Scientist: How does a nanobody cover a greasy patch while accommodating the lysines and glutamates around it? That is the problem posed by this site on the YopX protein domain-containing protein from Helcococcus ovis.

The target sequence, possibly a single domain, is: MNIILCLSKNKGFTFFNQRQSFDRNMIFDMIMHVNNRKLYISNYTKKLFDNLEINLENIFVLDKHNKEQIGEDDFIFIEKKEELIFFENAPKEIVVYNWNREYPTDYYFEFDFSDYLKIKEECIVGNSHEEITKIVYKK

The starting nanobody, numbered sequentially rather than by an antibody scheme, is: EVQLVESGGGVVQPGGSLRLSCVASRITYPLLLMAWYRQTPGNQRDWLATISIVGMKVYADSVKGRFTVSRDNAKNTVYLQMNSLRPEDTALYYCRDEENDYWGQGTLVTVSS

Predicted complex (target, then binder):
Amino acid sequence: MNIILCLSKNKGFTFFNQRQSFDRNMIFDMIMHVNNRKLYISNYTKKLFDNLEINLENIFVLDKHNKEQIGEDDFIFIEKKEELIFFENAPKEIVVYNWNREYPTDYYFEFDFSDYLKIKEECIVGNSHEEITKIVYKK
Amino acid sequence: EVQLVESGGGVVQPGGSLRLSCVASRITYPLLLMAWYRQTPGNQRDWLATISIVGMKVYADSVKGRFTVSRDNAKNTVYLQMNSLRPEDTALYYCRDEENDYWGQGTLVTVSS
Repeated sequence: MNIILCLSKNKGFTFFNQRQSFDRNMIFDMIMHVNNRKLYISNYTKKLFDNLEINLENIFVLDKHNKEQIGEDDFIFIEKKEELIFFENAPKEIVVYNWNREYPTDYYFEFDFSDYLKIKEECIVGNSHEEITKIVYKK
Repeated sequence: EVQLVESGGGVVQPGGSLRLSCVASRITYPLLLMAWYRQTPGNQRDWLATISIVGMKVYADSVKGRFTVSRDNAKNTVYLQMNSLRPEDTALYYCRDEENDYWGQGTLVTVSS
């Protein structure tokens, strides 16, 4: 299974245990990246997608009691530390969207990418962010 | 039911270091998400760091850059390396199985001059 997450420039993950930011163009890029594969999101993320009127057949809500349904090629979009529970094995692909801004932060994300190869790094023009950096890591 | 036992606490001078260990036993399921907390008298337990079974880590702002969480899955052990200790780090330190809400009994860390 594969992971998608957003980080601030200072590797911030949340502030007051809430997402630091969102961007419609970043979300659309994520949807296009996943393509026909399944995208799993939390109930917290589902509320955001509902407010943005995003409703696609390949988007599913995470269920901690049904983790086995998540396939090897599927994506999980992570916004909070509690959602890390869904990774029983190291992800095959890691997609990081960097806001390129320092946001107020209470929780900082860290991971050792030494077993991964950076296969893509590109800039995305956001709708509320001048530039978002997308990095794709693969095992 | 899992049993969590913390160790490695003690008395240390400001600026010193300690390494805490949390050994899990009676395990019938993978320990997917483990965390460290601390508590001072009269206060709620404060979350410090989380580590997933695959090595993804999240730190609280108060310990970022000073504390490092790690784990050895073969030994069912989670560690907290605490550097640059300050008197305000004096607390009872707990590990927790986040998925199943099991706690250890804690290990006391005292930082004083």

Colleague: All structures and binding effects here are computed, and none of these binders has been made or assayed. At the start, the binder's CDR2 pairs its backbone with the target strand carrying Tyr108 and Glu110, while CDR1 rests against target Ile85 and Glu88.

Scientist: What comes of Met56→Phe and Val58→Leu in CDR2, with Glu99→Asp in CDR3?

Colleague: Predicted affinity rises sharply, and this becomes the incumbent, the design that further swaps build on. Phe56 keeps methionine's hydrophobic target neighbours, Ile3, Leu84, Pro91, Phe109 and Phe111, and adds Phe87. Leu58 retains target Lys81 and Tyr107 and also reaches Phe13 and Phe109. Asp99 moves a salt bridge from target Lys67 to target Lys64. Fuller hydrophobic packing is a plausible cause, though no single swap can take the credit.

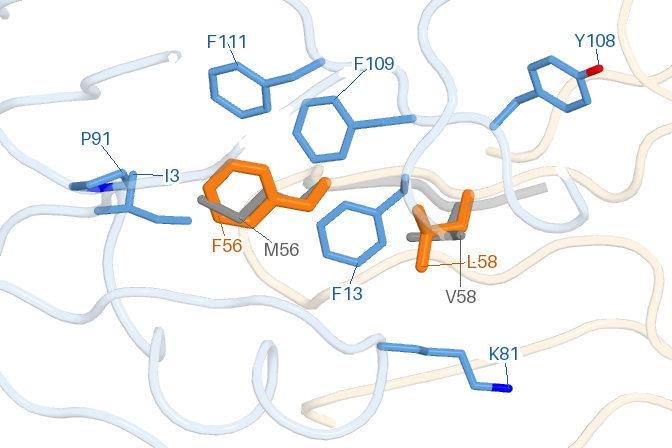
Met56→Phe and Val58→Leu, with old side chains gray, new ones orange, and target residues including Phe13, Phe109 and Phe111 blue. The close-ups each come from a single predicted structure, whose polar contacts are dashed; the discussion ignores those that don't recur across predictions.

Scientist: And Tyr59→Ile in CDR2?

Colleague: Predicted affinity is about the same, so Tyr59 stays. Isoleucine loses the hydrogen bond to target Glu110 but still lies against it, and keeps the backbone bond to target Tyr108. The tyrosine hydroxyl appears dispensable.

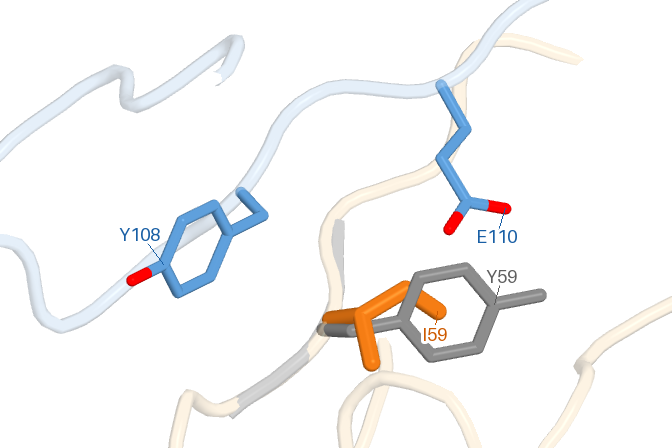
Tyr59→Ile beside target Tyr108 and Glu110.

Scientist: What about Leu32→Ile in CDR1, with Thr50→Ala and Tyr59→Phe in CDR2?

Colleague: This step leaves predicted affinity roughly level, and the incumbent stands. Ile32 touches the same target residues as leucine, Ala50 gives up contact with target Lys81, and Phe59 meets target Glu110 without a hydrogen bond. Binder Glu98 also loses its salt bridge to target Lys81, while binder Trp47 gains contact with that lysine, so losses and gains may cancel.

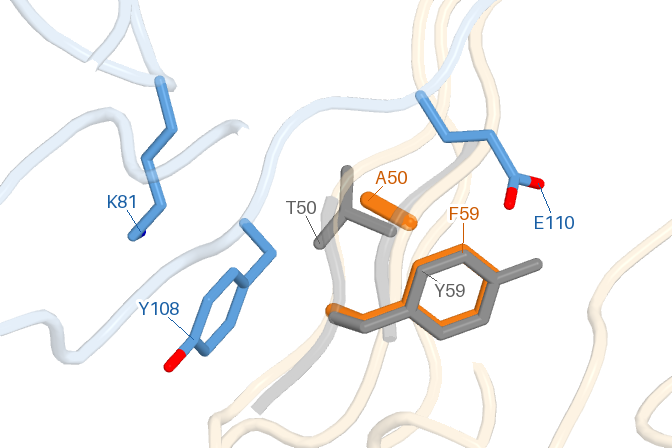
Tyr59→Phe and Thr50→Ala with target Lys81, Tyr108 and Glu110.

Scientist: How do Phe56→Leu, Tyr59→Asp and Asp99→Thr fare together?

Colleague: Predicted affinity is far lower, and the swaps are dropped. No reliable bound arrangement emerges, so I can only reason from the old contacts. Leucine may underfill the pocket around binder position 56, Asp59 would put negative charge beside target Glu110, and Thr99 cannot form a salt bridge with target Lys64.

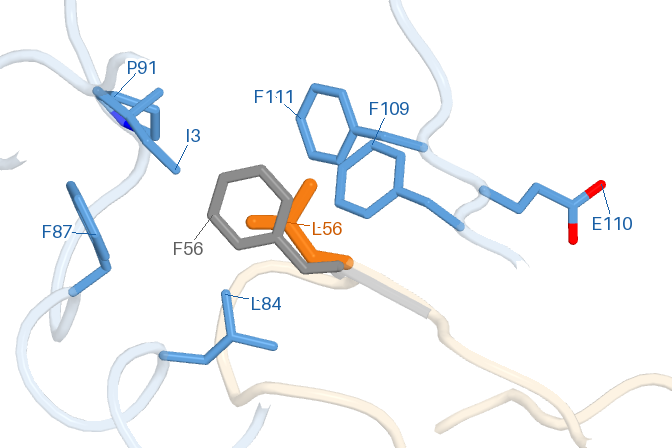
Phe56→Leu overlaid on the earlier design's pose, among target residues including Ile3, Phe87 and Phe111.

Scientist: What does Glu98→Gln do in CDR3?

Colleague: It is expected to reduce affinity greatly, so Glu98 remains. Glutamate pairs with target Lys81, whereas the glutamine variant cannot be placed on the target with confidence. The side chains are similar in size, which points to charge as the cause. Still, the step containing Thr50→Ala loses that bridge without a net penalty, so the bridge alone may not explain it.

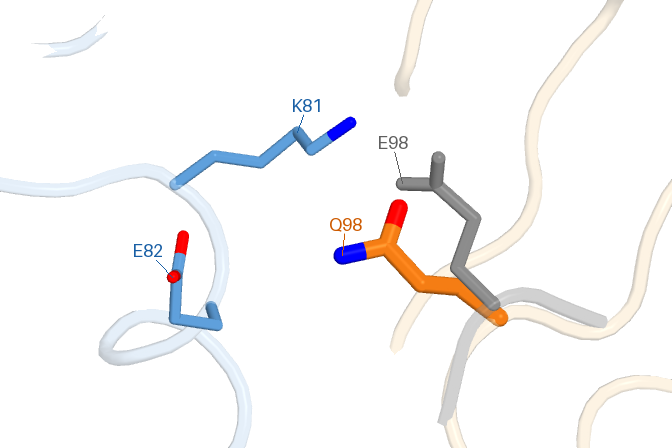
Glu98→Gln overlaid on the earlier design's pose, near target Lys81 and Glu82.

Scientist: And Ser52→Asn in CDR2?

Colleague: Predicted affinity is higher, and Asn52 joins the incumbent. Serine only grazes target Leu84, while the longer asparagine rests against it and hydrogen-bonds to its backbone. Binder Phe56 now also reaches target Ile78 and Ile94, and binder Leu58 reaches target Leu84. The new bond may help seat CDR2 more deeply.

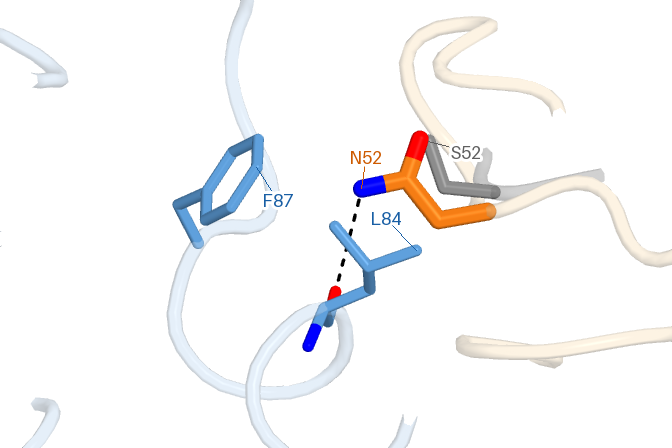
Ser52→Asn beside target Leu84 and Phe87.

Scientist: What follows from Glu98→Asp?

Colleague: Predicted affinity holds steady, and the incumbent keeps glutamate. The shorter acid still bridges to target Lys81, supporting the idea that charge matters more than length here.

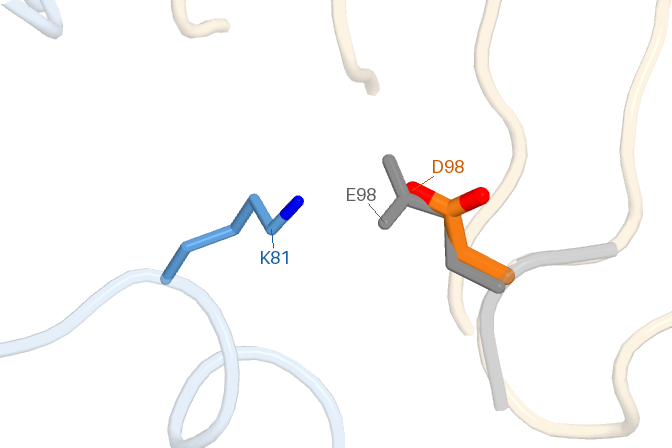
Glu98→Asp beside target Lys81.

Scientist: How about Val54→Tyr in CDR2?

Colleague: Predicted affinity falls, so valine stays. Both side chains lie along the target loop from Phe87 to Ala90, but tyrosine trades target Glu88 for Pro91. Binder Leu32 and Ile53 lose touch with Glu88 too, suggesting that the bulky ring disturbs its neighbours' fit.

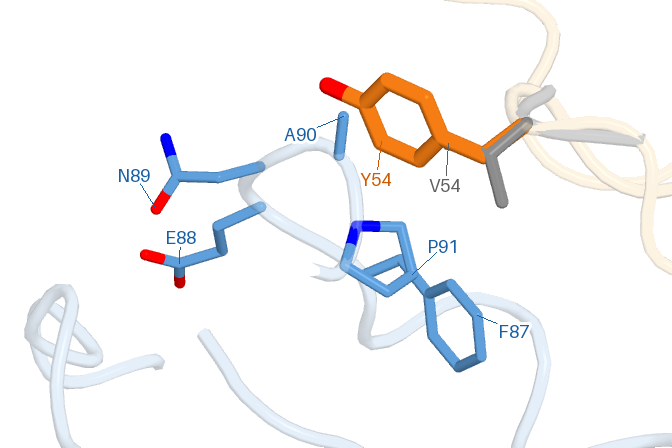
Val54→Tyr with target residues Phe87 through Pro91.

Scientist: Suppose Leu33→Val in CDR1 comes with Gly55→Thr and Lys57→Glu in CDR2?

Colleague: Predicted affinity falls steeply, and none is kept. There is no dependable model of this complex. Valine may fall short of target Leu84 and Ile85, which leucine touches. Threonine adds bulk where glycine skims target Glu110 and Phe111, and Glu57 could repel that same Glu110, against which lysine lies. Their effects cannot be separated.

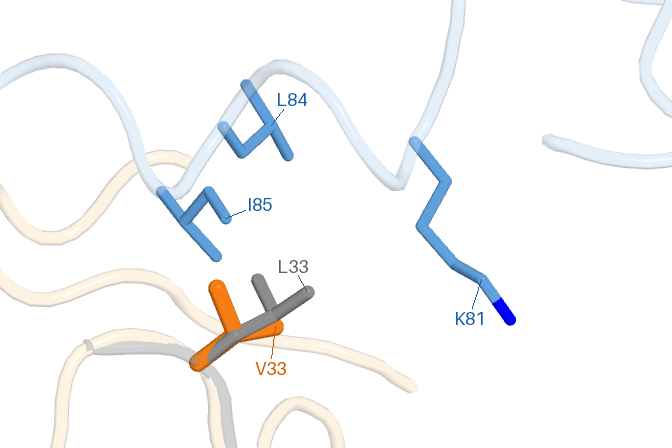
Leu33→Val overlaid on the earlier design's pose, near target Lys81, Leu84 and Ile85.

Scientist: What happens with Leu58→Phe?

Colleague: Predicted affinity is much lower, so Leu58 remains. The ring meets the same target residues, Phe13, Lys81, Leu84, Tyr107 and Phe109. Binder Tyr59 loses its hydrogen bond to target Glu110, but that bond looks dispensable in earlier steps. The contacts do not explain so large a fall, though a mismatch in shape might.

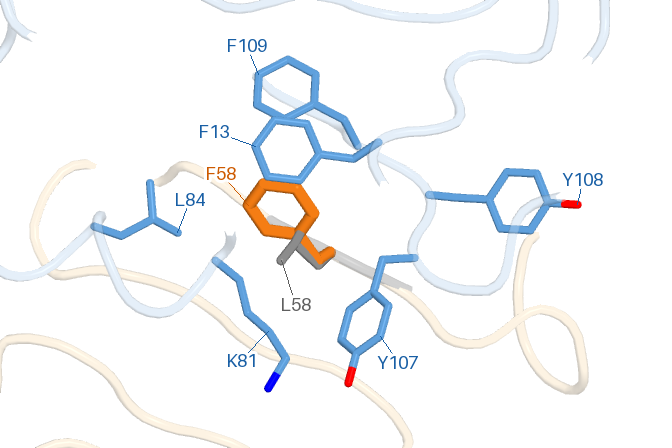
Leu58→Phe among target residues including Phe13, Tyr107 and Phe109.

Scientist: And Thr50→Phe, Gly55→Gln and Phe56→Met, all in CDR2?

Colleague: Together they are expected to reduce affinity, and the incumbent is unchanged. Phe50 keeps target Lys81 and adds Tyr107, while Gln55, like glycine, hardly engages the target. Met56 loses target Ile78 and Ile94. Shallower filling of that pocket may contribute, but this step does not isolate it.

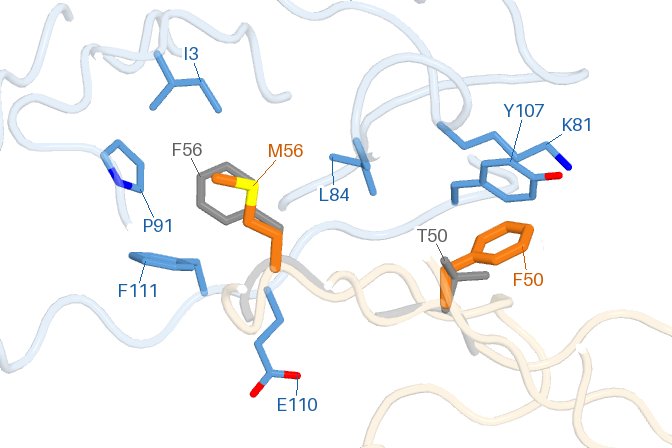
Phe56→Met and Thr50→Phe with target residues including Ile3, Lys81, Tyr107 and Phe111.

Scientist: What is the effect of Tyr59→Gly?

Colleague: Predicted affinity is lower, and tyrosine is retained. The backbone bond to target Tyr108 survives, but both packing and hydrogen bonding with target Glu110 vanish. Since isoleucine preserves the packing and is tolerated, that contact seems the useful part. Glycine may also loosen the strand.

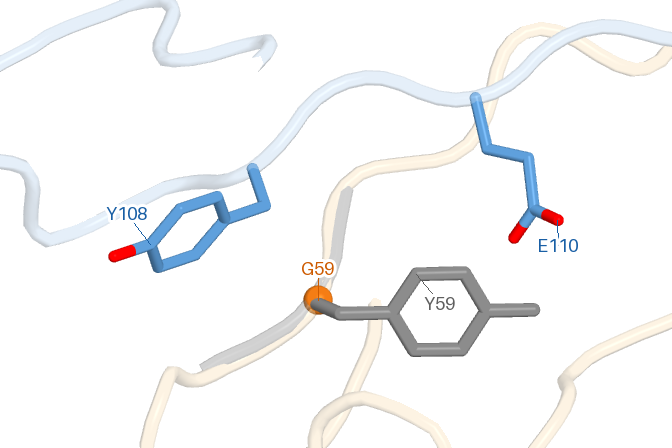
Tyr59→Gly beside target Tyr108 and Glu110.

Scientist: And Leu58→Ala?

Colleague: A large fall in predicted affinity leaves leucine in place. Alanine only brushes target Lys81 and Tyr108, giving up target Phe13, Leu84, Tyr107 and Phe109. Binder Phe56 also loses target Ile78. A methyl group probably leaves this hydrophobic recess underfilled.

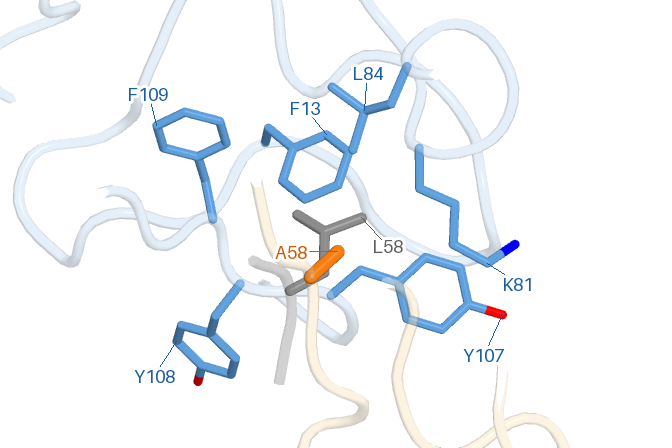
Leu58→Ala among target residues including Phe13, Lys81 and Phe109.

Scientist: What about Pro30→Thr in CDR1, with Lys57→Arg and Tyr59→Trp?

Colleague: Predicted affinity falls, and the set is not carried forward. Thr30, like proline, scarcely meets target Glu88, and Arg57 preserves lysine's backbone bond and packing with target Glu110. Trp59 keeps the backbone bond to target Tyr108 but loses Glu110 contact. That echoes the glycine result, though the other swaps may share the blame.

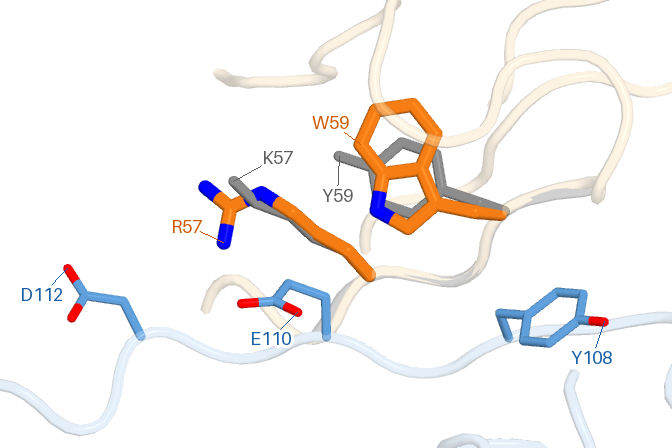
Tyr59→Trp and Lys57→Arg near target Tyr108, Glu110 and Asp112.

Scientist: How does the design respond to Phe56→Arg, Lys57→Trp and Glu98→Trp?

Colleague: Its predicted affinity is far lower, so the incumbent stands. With no trustworthy bound structure, the new contacts are unknown. Arg56 would bring charge into a hydrophobic pocket, Trp57 would remove a positive charge beside target Glu110, and Trp98 would deprive target Lys81 of its acidic partner. Any of these could contribute.

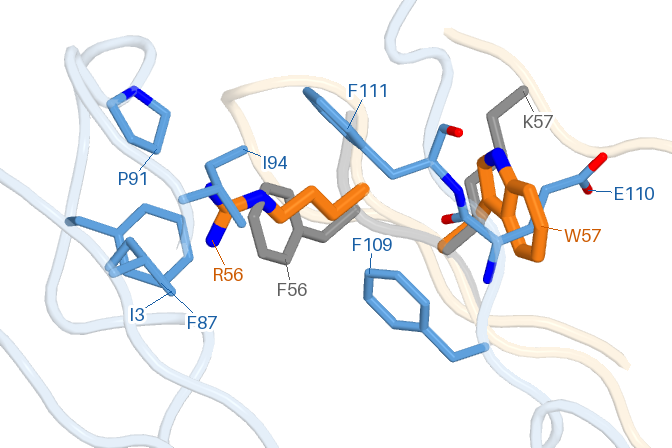
Phe56→Arg and Lys57→Trp overlaid on the earlier design's pose, with target residues including Phe87, Ile94 and Glu110.

Scientist: What does Pro30→Val do alone?

Colleague: It is expected to reduce affinity, and proline stays. Only a glancing contact with target Glu88 disappears, which hardly explains the result. Proline's rigid backbone may help shape CDR1.

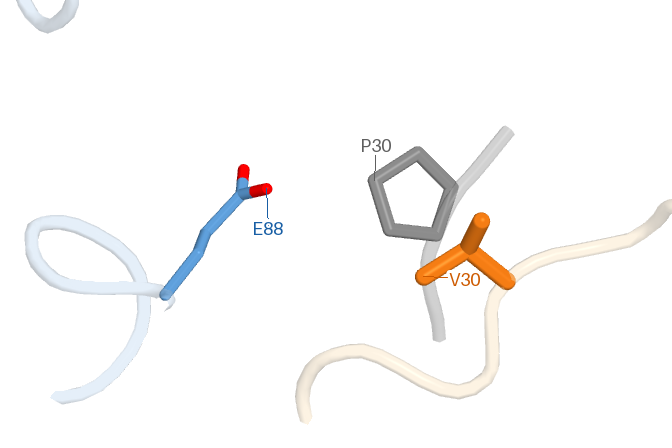
Pro30→Val near target Glu88.

Scientist: And Pro30→Arg with Gly55→Ala and Leu58→Ile?

Colleague: Predicted affinity falls a long way, and these swaps are set aside. Arg30 gains a salt bridge to target Glu88, Ala55 stays marginal, and Ile58 keeps leucine's target neighbours. However, binder Thr50, Val54 and Phe56 lose target Lys81, Glu88 and Ile3, respectively. Altered loop geometry or isoleucine's different branching may outweigh the new bridge.

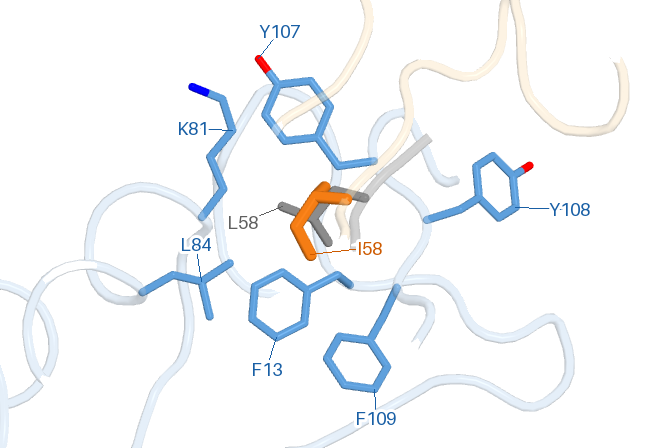
Leu58→Ile among target residues including Phe13, Leu84 and Phe109.

Scientist: What comes of Asp99→Glu?

Colleague: Predicted affinity is essentially unchanged, and Asp99 is kept. Glutamate still touches target Ile85 but loses the salt bridge to target Lys64, so that bridge seems to add little.

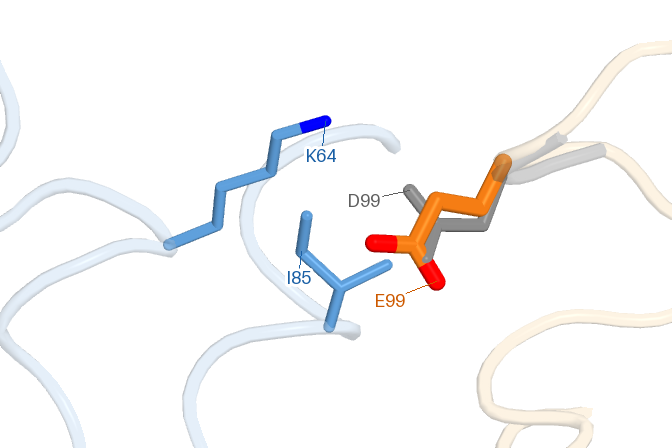
Asp99→Glu near target Lys64 and Ile85.

Scientist: Which design comes out best overall?

Colleague: The one carrying Ser52→Asn, Met56→Phe, Val58→Leu and Glu99→Asp. Its predicted affinity is far higher than the starting design's, and its interface is modelled with confidence.

Its sequence is: EVQLVESGGGVVQPGGSLRLSCVASRITYPLLLMAWYRQTPGNQRDWLATINIVGFKLYADSVKGRFTVSRDNAKNTVYLQMNSLRPEDTALYYCRDEDNDYWGQGTLVTVSS

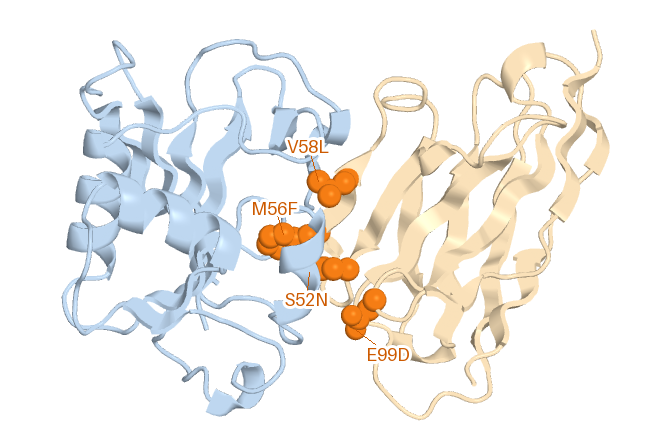
The whole final complex, with the target pale blue, the binder pale orange and side chains that differ from the start as orange spheres.

Scientist: So what does this target want from a binder?

Colleague: The predictions favor a closely fitted CDR2. Binder Phe56 fills the hydrophobic pocket lined by target Ile3, Phe87, Phe109 and Phe111, although it is never swapped alone. Position 58 favors leucine over both the smaller alanine and the larger phenylalanine. Asn52 supplies a hydrogen bond to the backbone of target Leu84, and compact Val54 suits the adjoining target loop. Binder positions 57 and 59 pair with the target strand through their backbones, with tyrosine, isoleucine or phenylalanine at 59 lying against target Glu110.

Outside CDR2, they favor an acid at binder position 98 near target Lys81 and proline at 30, while either acid serves at 99. They argue against neutralizing 98, putting a large ring at 54 or stripping 59 to glycine. Less certainly, because the swaps come in groups, they also disfavor charge at 56 and acids facing target Glu110.